# Changing a nanobody against a DUF600 family protein, one residue at a time

The target surface in this study is formed by a helix near the N-terminus of a DUF600 family protein from Eubacteriales, together with adjoining loops and strands from much later in the chain. The binder is a nanobody (VHH), whose three variable loops are called CDR1, CDR2 and CDR3.

Target sequence: MNLDFQDIFNELLNILPSGWENAIFMAEYTSGSYSMRCYSKESNNNYINVMKMKGISKPQVIKTYKALNDIFQKERMELVESSWYAITLKFDKNGKFSSDFDYNSHEENVLEYLEQWEQKNVL

Starting nanobody: EVKLVESGGGLVQPGGSLRLSCAASGSTISSNAMGWYRQTPGKQRDLVADILILGFTAYGDSVKGRFTISRDNTKNTVYLQMNSLKPEDTAVYYCYGRKSGGPRYWGQGTQVTVSS

In silico complex, binder last:
């Protein structure tokens, strides 16, 4: 695993609000496509998707996701037979971060997979 | 160009502790991600610990709870405190740094041996 987590975090900082205390990012890959989502919260509030946040530029979110895709695809292309299909990144206000990788394809049930992921991590 | 020099390796008994240091010269590390990897003979390098610019940390699963990475930007140094050492922790430990968008740069490594 050779991901540049500092570069990834620097990109995510472009789309996190100035008061964030917890952030969750996820990328999922299928044949020929990918999807990404990022959630943040502060204090006792619920997680909110950054695409829905007041003061967050939707064009900036799209730009950030494209830059992240360049980083992730470079790694995934180097891992041909052992490539991961999803990554979850979490950052918290206590100065810890974690990564979790799913090495199984969920292409046949991707919408159900994403709903289960959201329920487990965000809701 | 940043040069990294690891120190603090050596021979220690199981259950013991060591503290590795990684001194940087040539440039400050305050704007660099830093970390530790280890390599056992005949195996690939494994992540031990990462520390990001703002102090966010992550650890490999086999060392979580036993090892602690820290950085002191005023001394241009990264540390790895290793507690509760096990024979499987025996490896060459490499310090690395990375400026955003740039290539990784590595130290020469320090040997840690955990043996009765």
């Amino acid at each position: 695993m050779n991901l540049d987590f500092q570069d990834i975090f620097n990109e995510l900082l472009n789309i996190l609000p100035s008061g964030w205390e917890n952030a969750i990012f996820m990328a999922e890959y299928t044949s020929g496509s990918y999807s990404m989502r990022c959630y943040s919260k502060e204090s006792n509030n619920n997680y909110i998707n950054v695409m829905k946040m007041k003061g967050i530029s939707k064009p900036q979110v799209i730009k950030t996701y494209k830059a992240l895709n360049d980083i992730f695809q470079k790694e995934r292309m180097e891992l041909v037979e052992s490539s991961w299909y999803a990554i979850t990144l979490k950052f918290d206000k206590n100065g810890k971060f974690s990564s979790d990788f799913d090495y199984n394809s969920h292409e046949e049930n991707v919408l159900e997979y994403l709903e289960q992921w959201e329920q487990k991590n965000v809701l | 160009e940043v040069k990294l020099v690891e120190s603090g390796g050596g021979l220690v008994q199981p259950g013991g502790s060591l503290r590795l240091s990684c001194a940087a010269s040539g440039s400050t590390i305050s704007s660099n991600a830093m970390g530790w990897y280890r390599q056992t003979p005949g195996k690939q390098r494994d992540l031990v610990a990462d520390i990001l610019i703002l102090g966010f940390t992550a650890y490999g699963d086999s060392v979580k709870g036993r090892f602690t990475i820290s950085r002191d930007n005023t001394k241009n140094t990264v540390y790895l405190q290793m507690n509760s050492l096990k024979p499987e922790d025996t490896a060459v430990y490499y310090c690395y740094g990375r400026k955003s968008g740039g290539p990784r740069y590595w130290g020469q490594g320090t040997q840690v041996t955990v043996s009765s």

Every structure here is predicted, and every outcome is computed from those structures rather than measured. Residues are numbered sequentially along each chain, not by an antibody scheme. Each mutant carries one change to the nanobody and is compared with the running best. At the outset that is the starting design, which cannot be placed on the target with confidence.

## F56D

Replacing this CDR2 phenylalanine with aspartate leaves the modelled interaction about the same. An aromatic ring gives way to a short, negatively charged side chain, but neither design docks reliably, so the tie says little about which chemistry the position prefers. F56 stays.

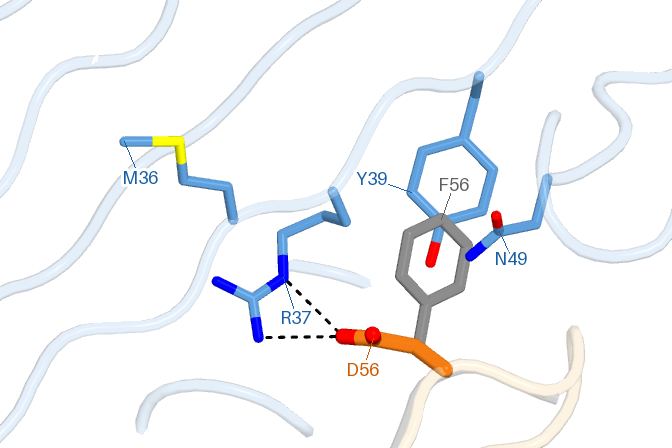
F56D, with the old binder laid onto the new pose, shows the old side chain in gray, the new one in orange, and target residues M36, R37, Y39 and N49 in blue. Dashes in these pictures mark polar contacts in a single prediction; some don't hold up in repeat predictions, and the text doesn't count them.

## G101K

With lysine in place of this CDR3 glycine, the modelled interaction gets weaker. The change adds a positive charge and removes some backbone freedom. Either could matter, but there is no dependable pose from which to tell, and the change is dropped.

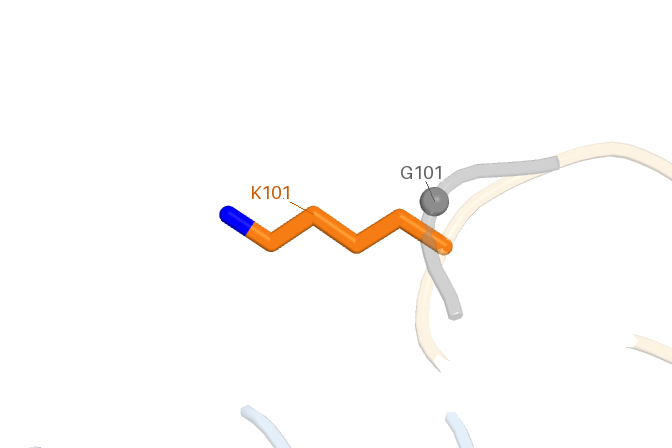
G101K is shown with the old binder laid onto the new pose and no target residue near enough to draw.

## A33Q

Glutamine at this CDR1 position weakens the modelled interaction. It is longer and more polar than alanine, and needs both room and hydrogen-bond partners. Both placements are uncertain, so no contact explains the loss, and A33 is kept.

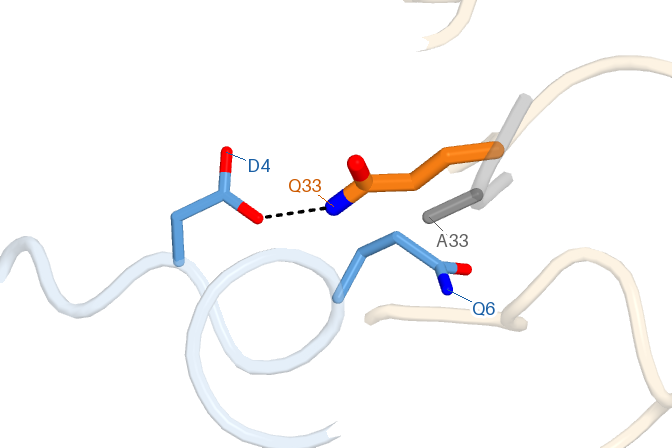
A33Q is shown beside target residues D4 and Q6.

## S100R

The modelled interaction gets weaker when this CDR3 serine becomes arginine. A small hydroxyl side chain is exchanged for a long, charged one, though without a settled pose the effects of size and charge cannot be separated. The mutant is set aside.

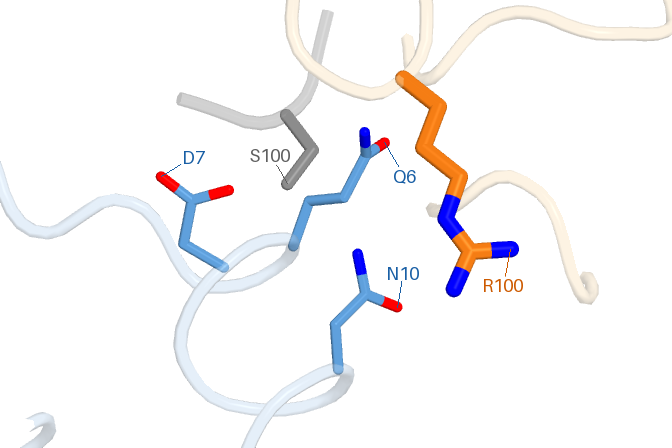
S100R appears with Q6, D7 and N10 of the target.

## A58F

Changing this CDR2 alanine to phenylalanine gives a weaker modelled interaction. A rigid ring offers more hydrophobic surface, but generally helps only where the facing surface fits it. The nanobody's placement remains unresolved, so the cause is unknown, and the change is not kept.

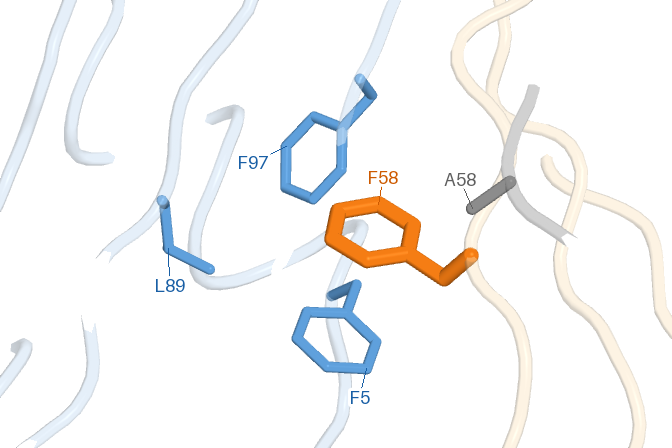
A58F is drawn with target residues F5, L89 and F97.

## R104L

Leucine in place of this CDR3 arginine makes the modelled interaction weaker. The change removes a positive charge and several hydrogen-bond donors, although neither model is reliable enough to identify their partners. R104 is retained.

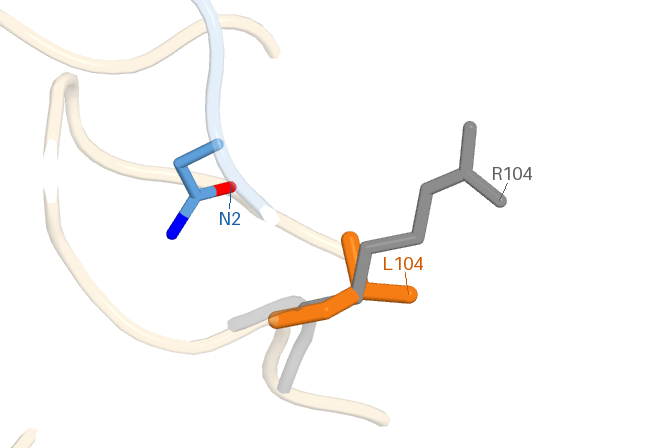
R104L is shown near target N2, with the old binder laid onto the new pose.

## A33L

This CDR1 mutant has a weaker modelled interaction, and the starting design remains the running best. Both polar glutamine and nonpolar leucine now fare worse than alanine here. That suggests a limit on size, though there are no trustworthy contacts to confirm it.

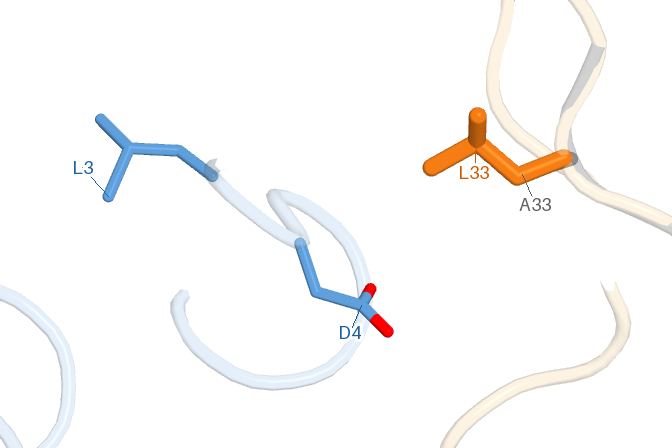
A33L is shown near target L3 and D4, with the old binder laid onto the new pose.

## D50Y

When this CDR2 aspartate becomes tyrosine, the modelled interaction gets stronger. The nanobody now takes up a confident pose, in which Y50 rests against target F5, on the helix, and F97, on a strand.

The likely reason is a better chemical match. Two phenylalanines offer nothing to compensate a buried carboxylate for its loss of water, whereas a tyrosine ring can cover their nonpolar surfaces. The D50Y mutant becomes the running best.

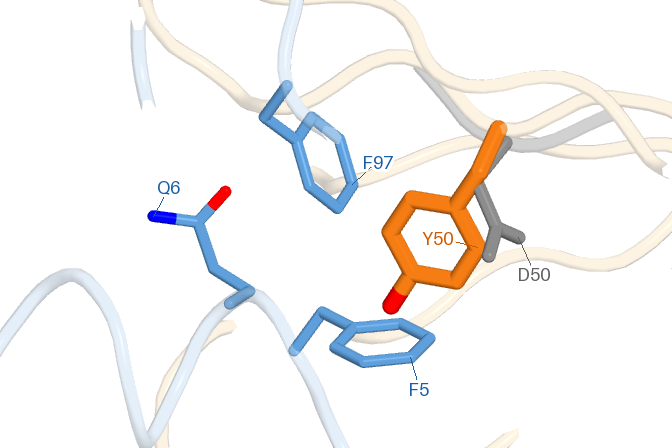
D50Y is shown with target residues F5, Q6 and F97.

## S100P

Proline at this CDR3 position strengthens the modelled interaction. Serine forms a hydrogen bond to target N10, and proline gives that up to lie against Q6 on the same helix.

A surface hydrogen bond competes with water and is often worth little. Proline may more than repay it by packing compactly and restricting the loop's shape. S100P is carried forward alongside D50Y.

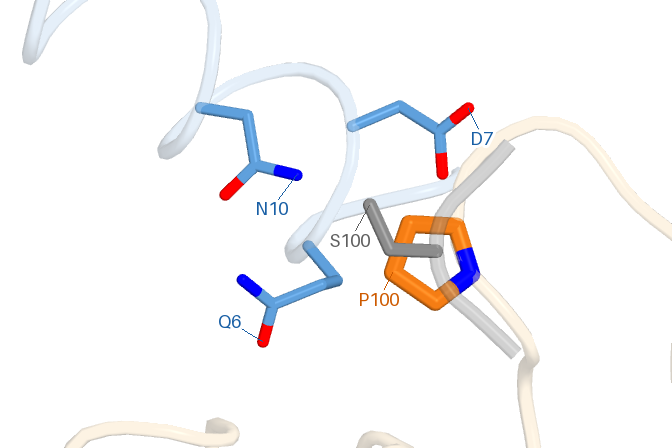
S100P is drawn beside target Q6, D7 and N10.

## A58E

The modelled interaction becomes much weaker with glutamate at this CDR2 position. In the running best, A58 touches target F97, while the mutant can no longer be placed reliably. A negative charge probably suits this aromatic neighborhood poorly, and the change is discarded.

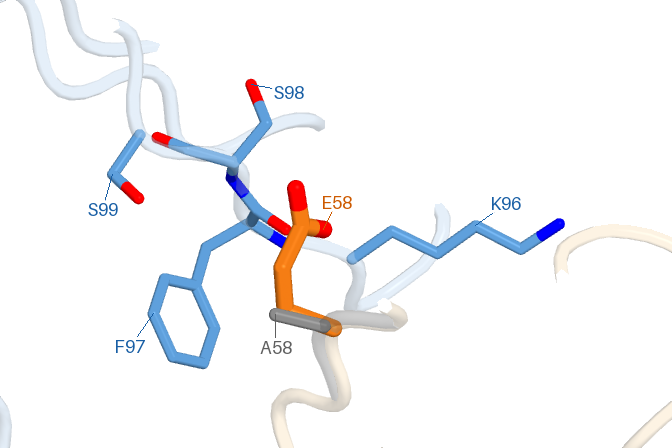
A58E, with the mutant laid onto the earlier design's pose, is shown with target K96, F97, S98 and S99.

## G55P

Turning this CDR2 glycine into proline greatly weakens the modelled interaction. G55 only grazes target G95, yet the mutant loses its well-defined pose. So slight a contact hardly explains the result. More plausibly, the loop needs a backbone shape that glycine allows and proline's ring forbids. G55 stays.

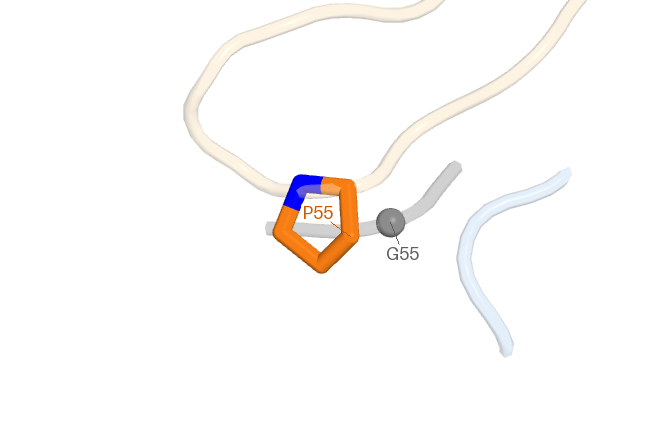
G55P is shown with no target residue close enough to be drawn.

## T57L

Leucine for this CDR2 threonine leaves the modelled interaction far weaker. The backbone of T57 forms hydrogen bonds with the backbones of target G95 and F97, much as neighboring strands do in a sheet. With leucine, the docking becomes uncertain.

Leucine has the same backbone groups, so the effect is presumably indirect. Threonine branches close to the backbone and favors an extended shape, which may hold those groups in register. The running best keeps T57.

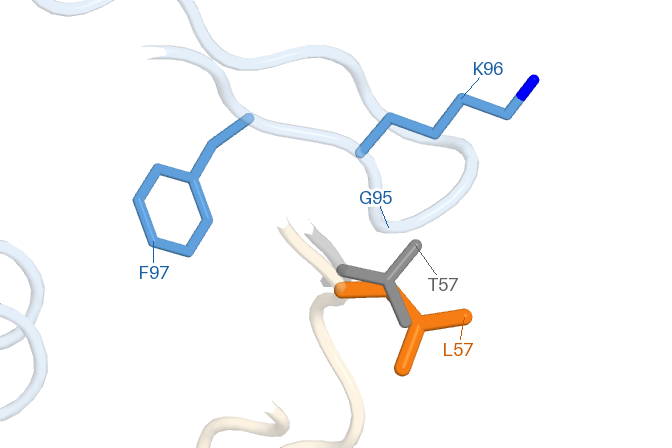
T57L appears alongside target G95, K96 and F97.

## A58M

With methionine at this CDR2 position, the modelled interaction gets stronger. Alanine reaches only target F97, whereas methionine also lies against F5, S98 and S99. Elsewhere, nanobody R104 loses its packing against target N2, but the balance is still favorable.

Hydrophobic bulk alone may not be the explanation, since phenylalanine fares poorly here, albeit in the starting design. Methionine's flexible chain can probably follow the surface in a way a ring cannot. A58M joins D50Y and S100P in the running best.

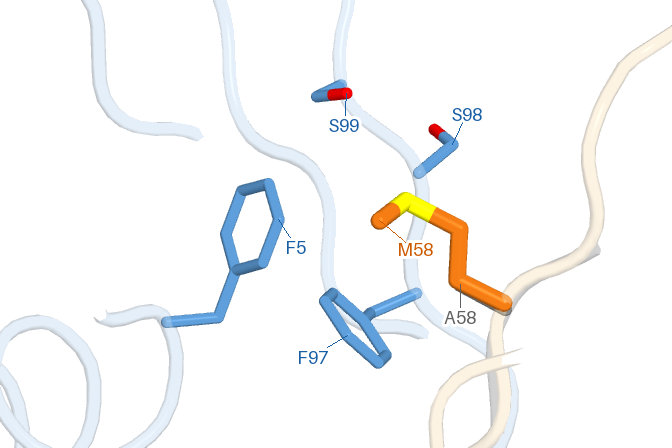
A58M is shown with target residues F5, F97, S98 and S99.

## R104K

Exchanging this CDR3 arginine for lysine weakens the modelled interaction. Arginine makes a salt bridge with target D4 and a hydrogen bond to the backbone of N2, while lysine keeps only the salt bridge. Charge thus seems to be only part of the job, with arginine's broad guanidinium group serving both partners at once. R104 remains.

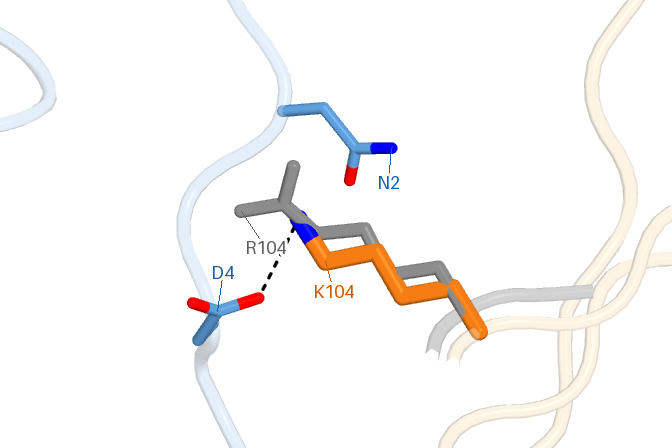
R104K is drawn with N2 and D4 of the target.

## I53M

A much weaker modelled interaction follows when this CDR2 isoleucine becomes methionine. Both residues sit against target Q6 and hydrogen-bond to it through their backbone, so the contacts do not explain the difference. The stiffer, branched isoleucine might help to shape the loop, and it is kept.

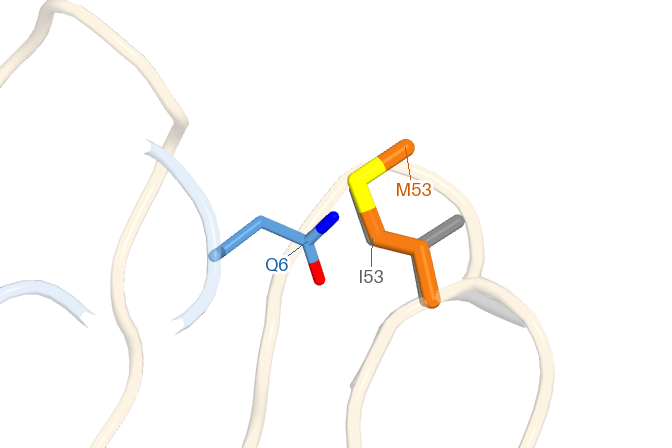
I53M is shown next to target Q6.

## M58N

Asparagine in place of this CDR2 methionine makes the modelled interaction far weaker. It still touches target F97 and gains a hydrogen bond to S99, but methionine's packing against F5, S98 and S99 is gone. The new polar bond apparently cannot make up for the coverage of a longer, nonpolar chain. M58 stays.

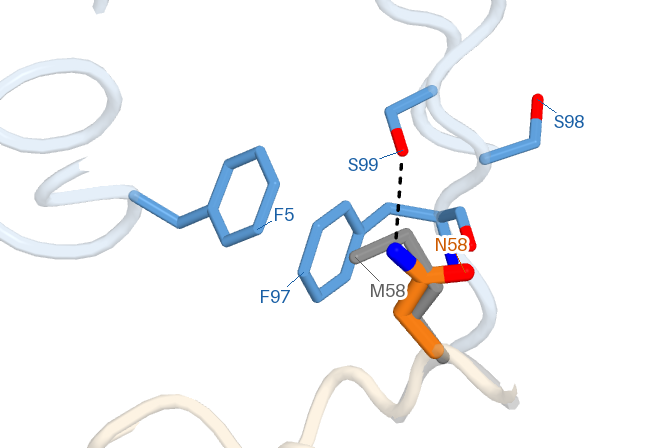
M58N appears with target F5, F97, S98 and S99.

## P100R

The modelled interaction weakens sharply when this CDR3 proline becomes arginine. Proline's packing against target Q6 is replaced by only a glancing contact with N10. Arginine has now lost to both serine and proline here, which suggests that a compact residue suits this spot beside the helix. P100 is retained.

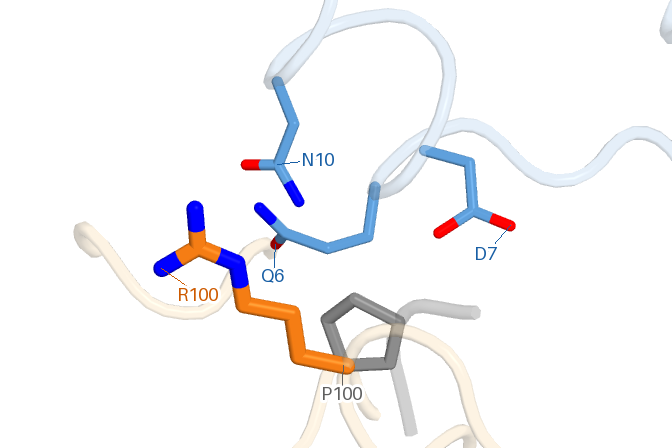
P100R is shown with target residues Q6, D7 and N10.

## G101N

Asparagine at this CDR3 position leaves the modelled interaction essentially unchanged. Both residues hydrogen-bond to target D7 through their backbone, and the added side chain gains no further contact. The tolerance may not extend to every residue, given the result for lysine in the starting design. With no clear gain, G101 stays.

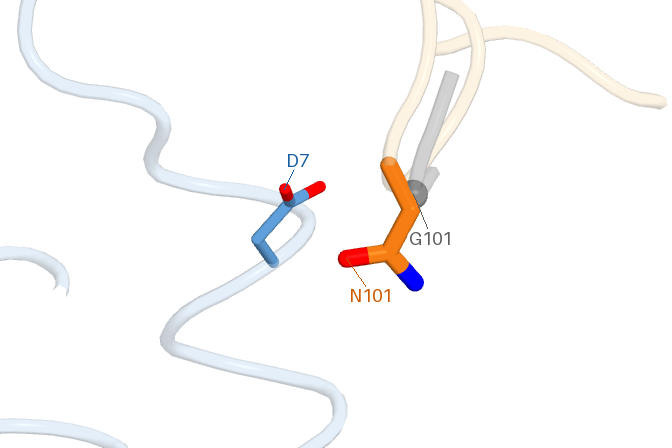
G101N is drawn beside target D7.

## The design with D50Y, A58M and S100P

The best design overall carries D50Y, A58M and S100P. Its modelled interaction is far stronger than that of the starting nanobody, and its interface is predicted with confidence.

Final nanobody: EVKLVESGGGLVQPGGSLRLSCAASGSTISSNAMGWYRQTPGKQRDLVAYILILGFTMYGDSVKGRFTISRDNTKNTVYLQMNSLKPEDTAVYYCYGRKPGGPRYWGQGTQVTVSS

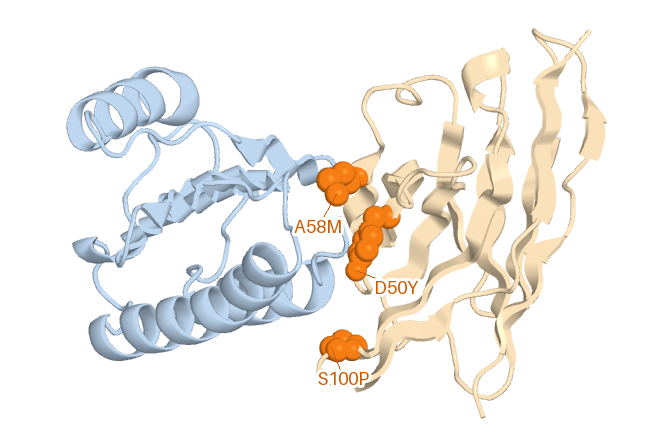
The whole final complex shows the target in pale blue and the nanobody in pale orange, with the side chains that differ from the start as orange spheres.

## What this target wants from a binder

The predictions favor a largely hydrophobic CDR2 laid across target F5, F9 and F97. Position 50 does better with aromatic tyrosine than with aspartate, and position 58 does best with flexible, nonpolar methionine. Around them, nanobody L52 contacts all three phenylalanines and Q6, and L54 touches target F9. Nanobody F56 lies against target F9, W20, F91 and the stretch from G95 to F97, so its early tie with aspartate, obtained without a reliable pose, is no evidence that it is dispensable.

Loop shape appears to matter as well. The models favor keeping glycine at nanobody position 55 and the branched I53 and T57, whose backbones hydrogen-bond to the target.

At the target's N-terminus and helix, the predicted preference is for compact residues beside Q6 and positive charge beside the aspartates. Nanobody A33 and P100 fit against target Q6, and the backbone of G101 bonds to D7. Nanobody R98, which is never changed, forms salt bridges with target D4 and D7, while R104 links D4 and the backbone of N2.

In the nanobody, the predictions argue against larger side chains at 33, arginine at 100, lysine at 101, and leucine or lysine at 104. They also disfavor charged or polar residues at 58, and changes likely to disturb the CDR2 backbone, even at a residue that hardly meets the target.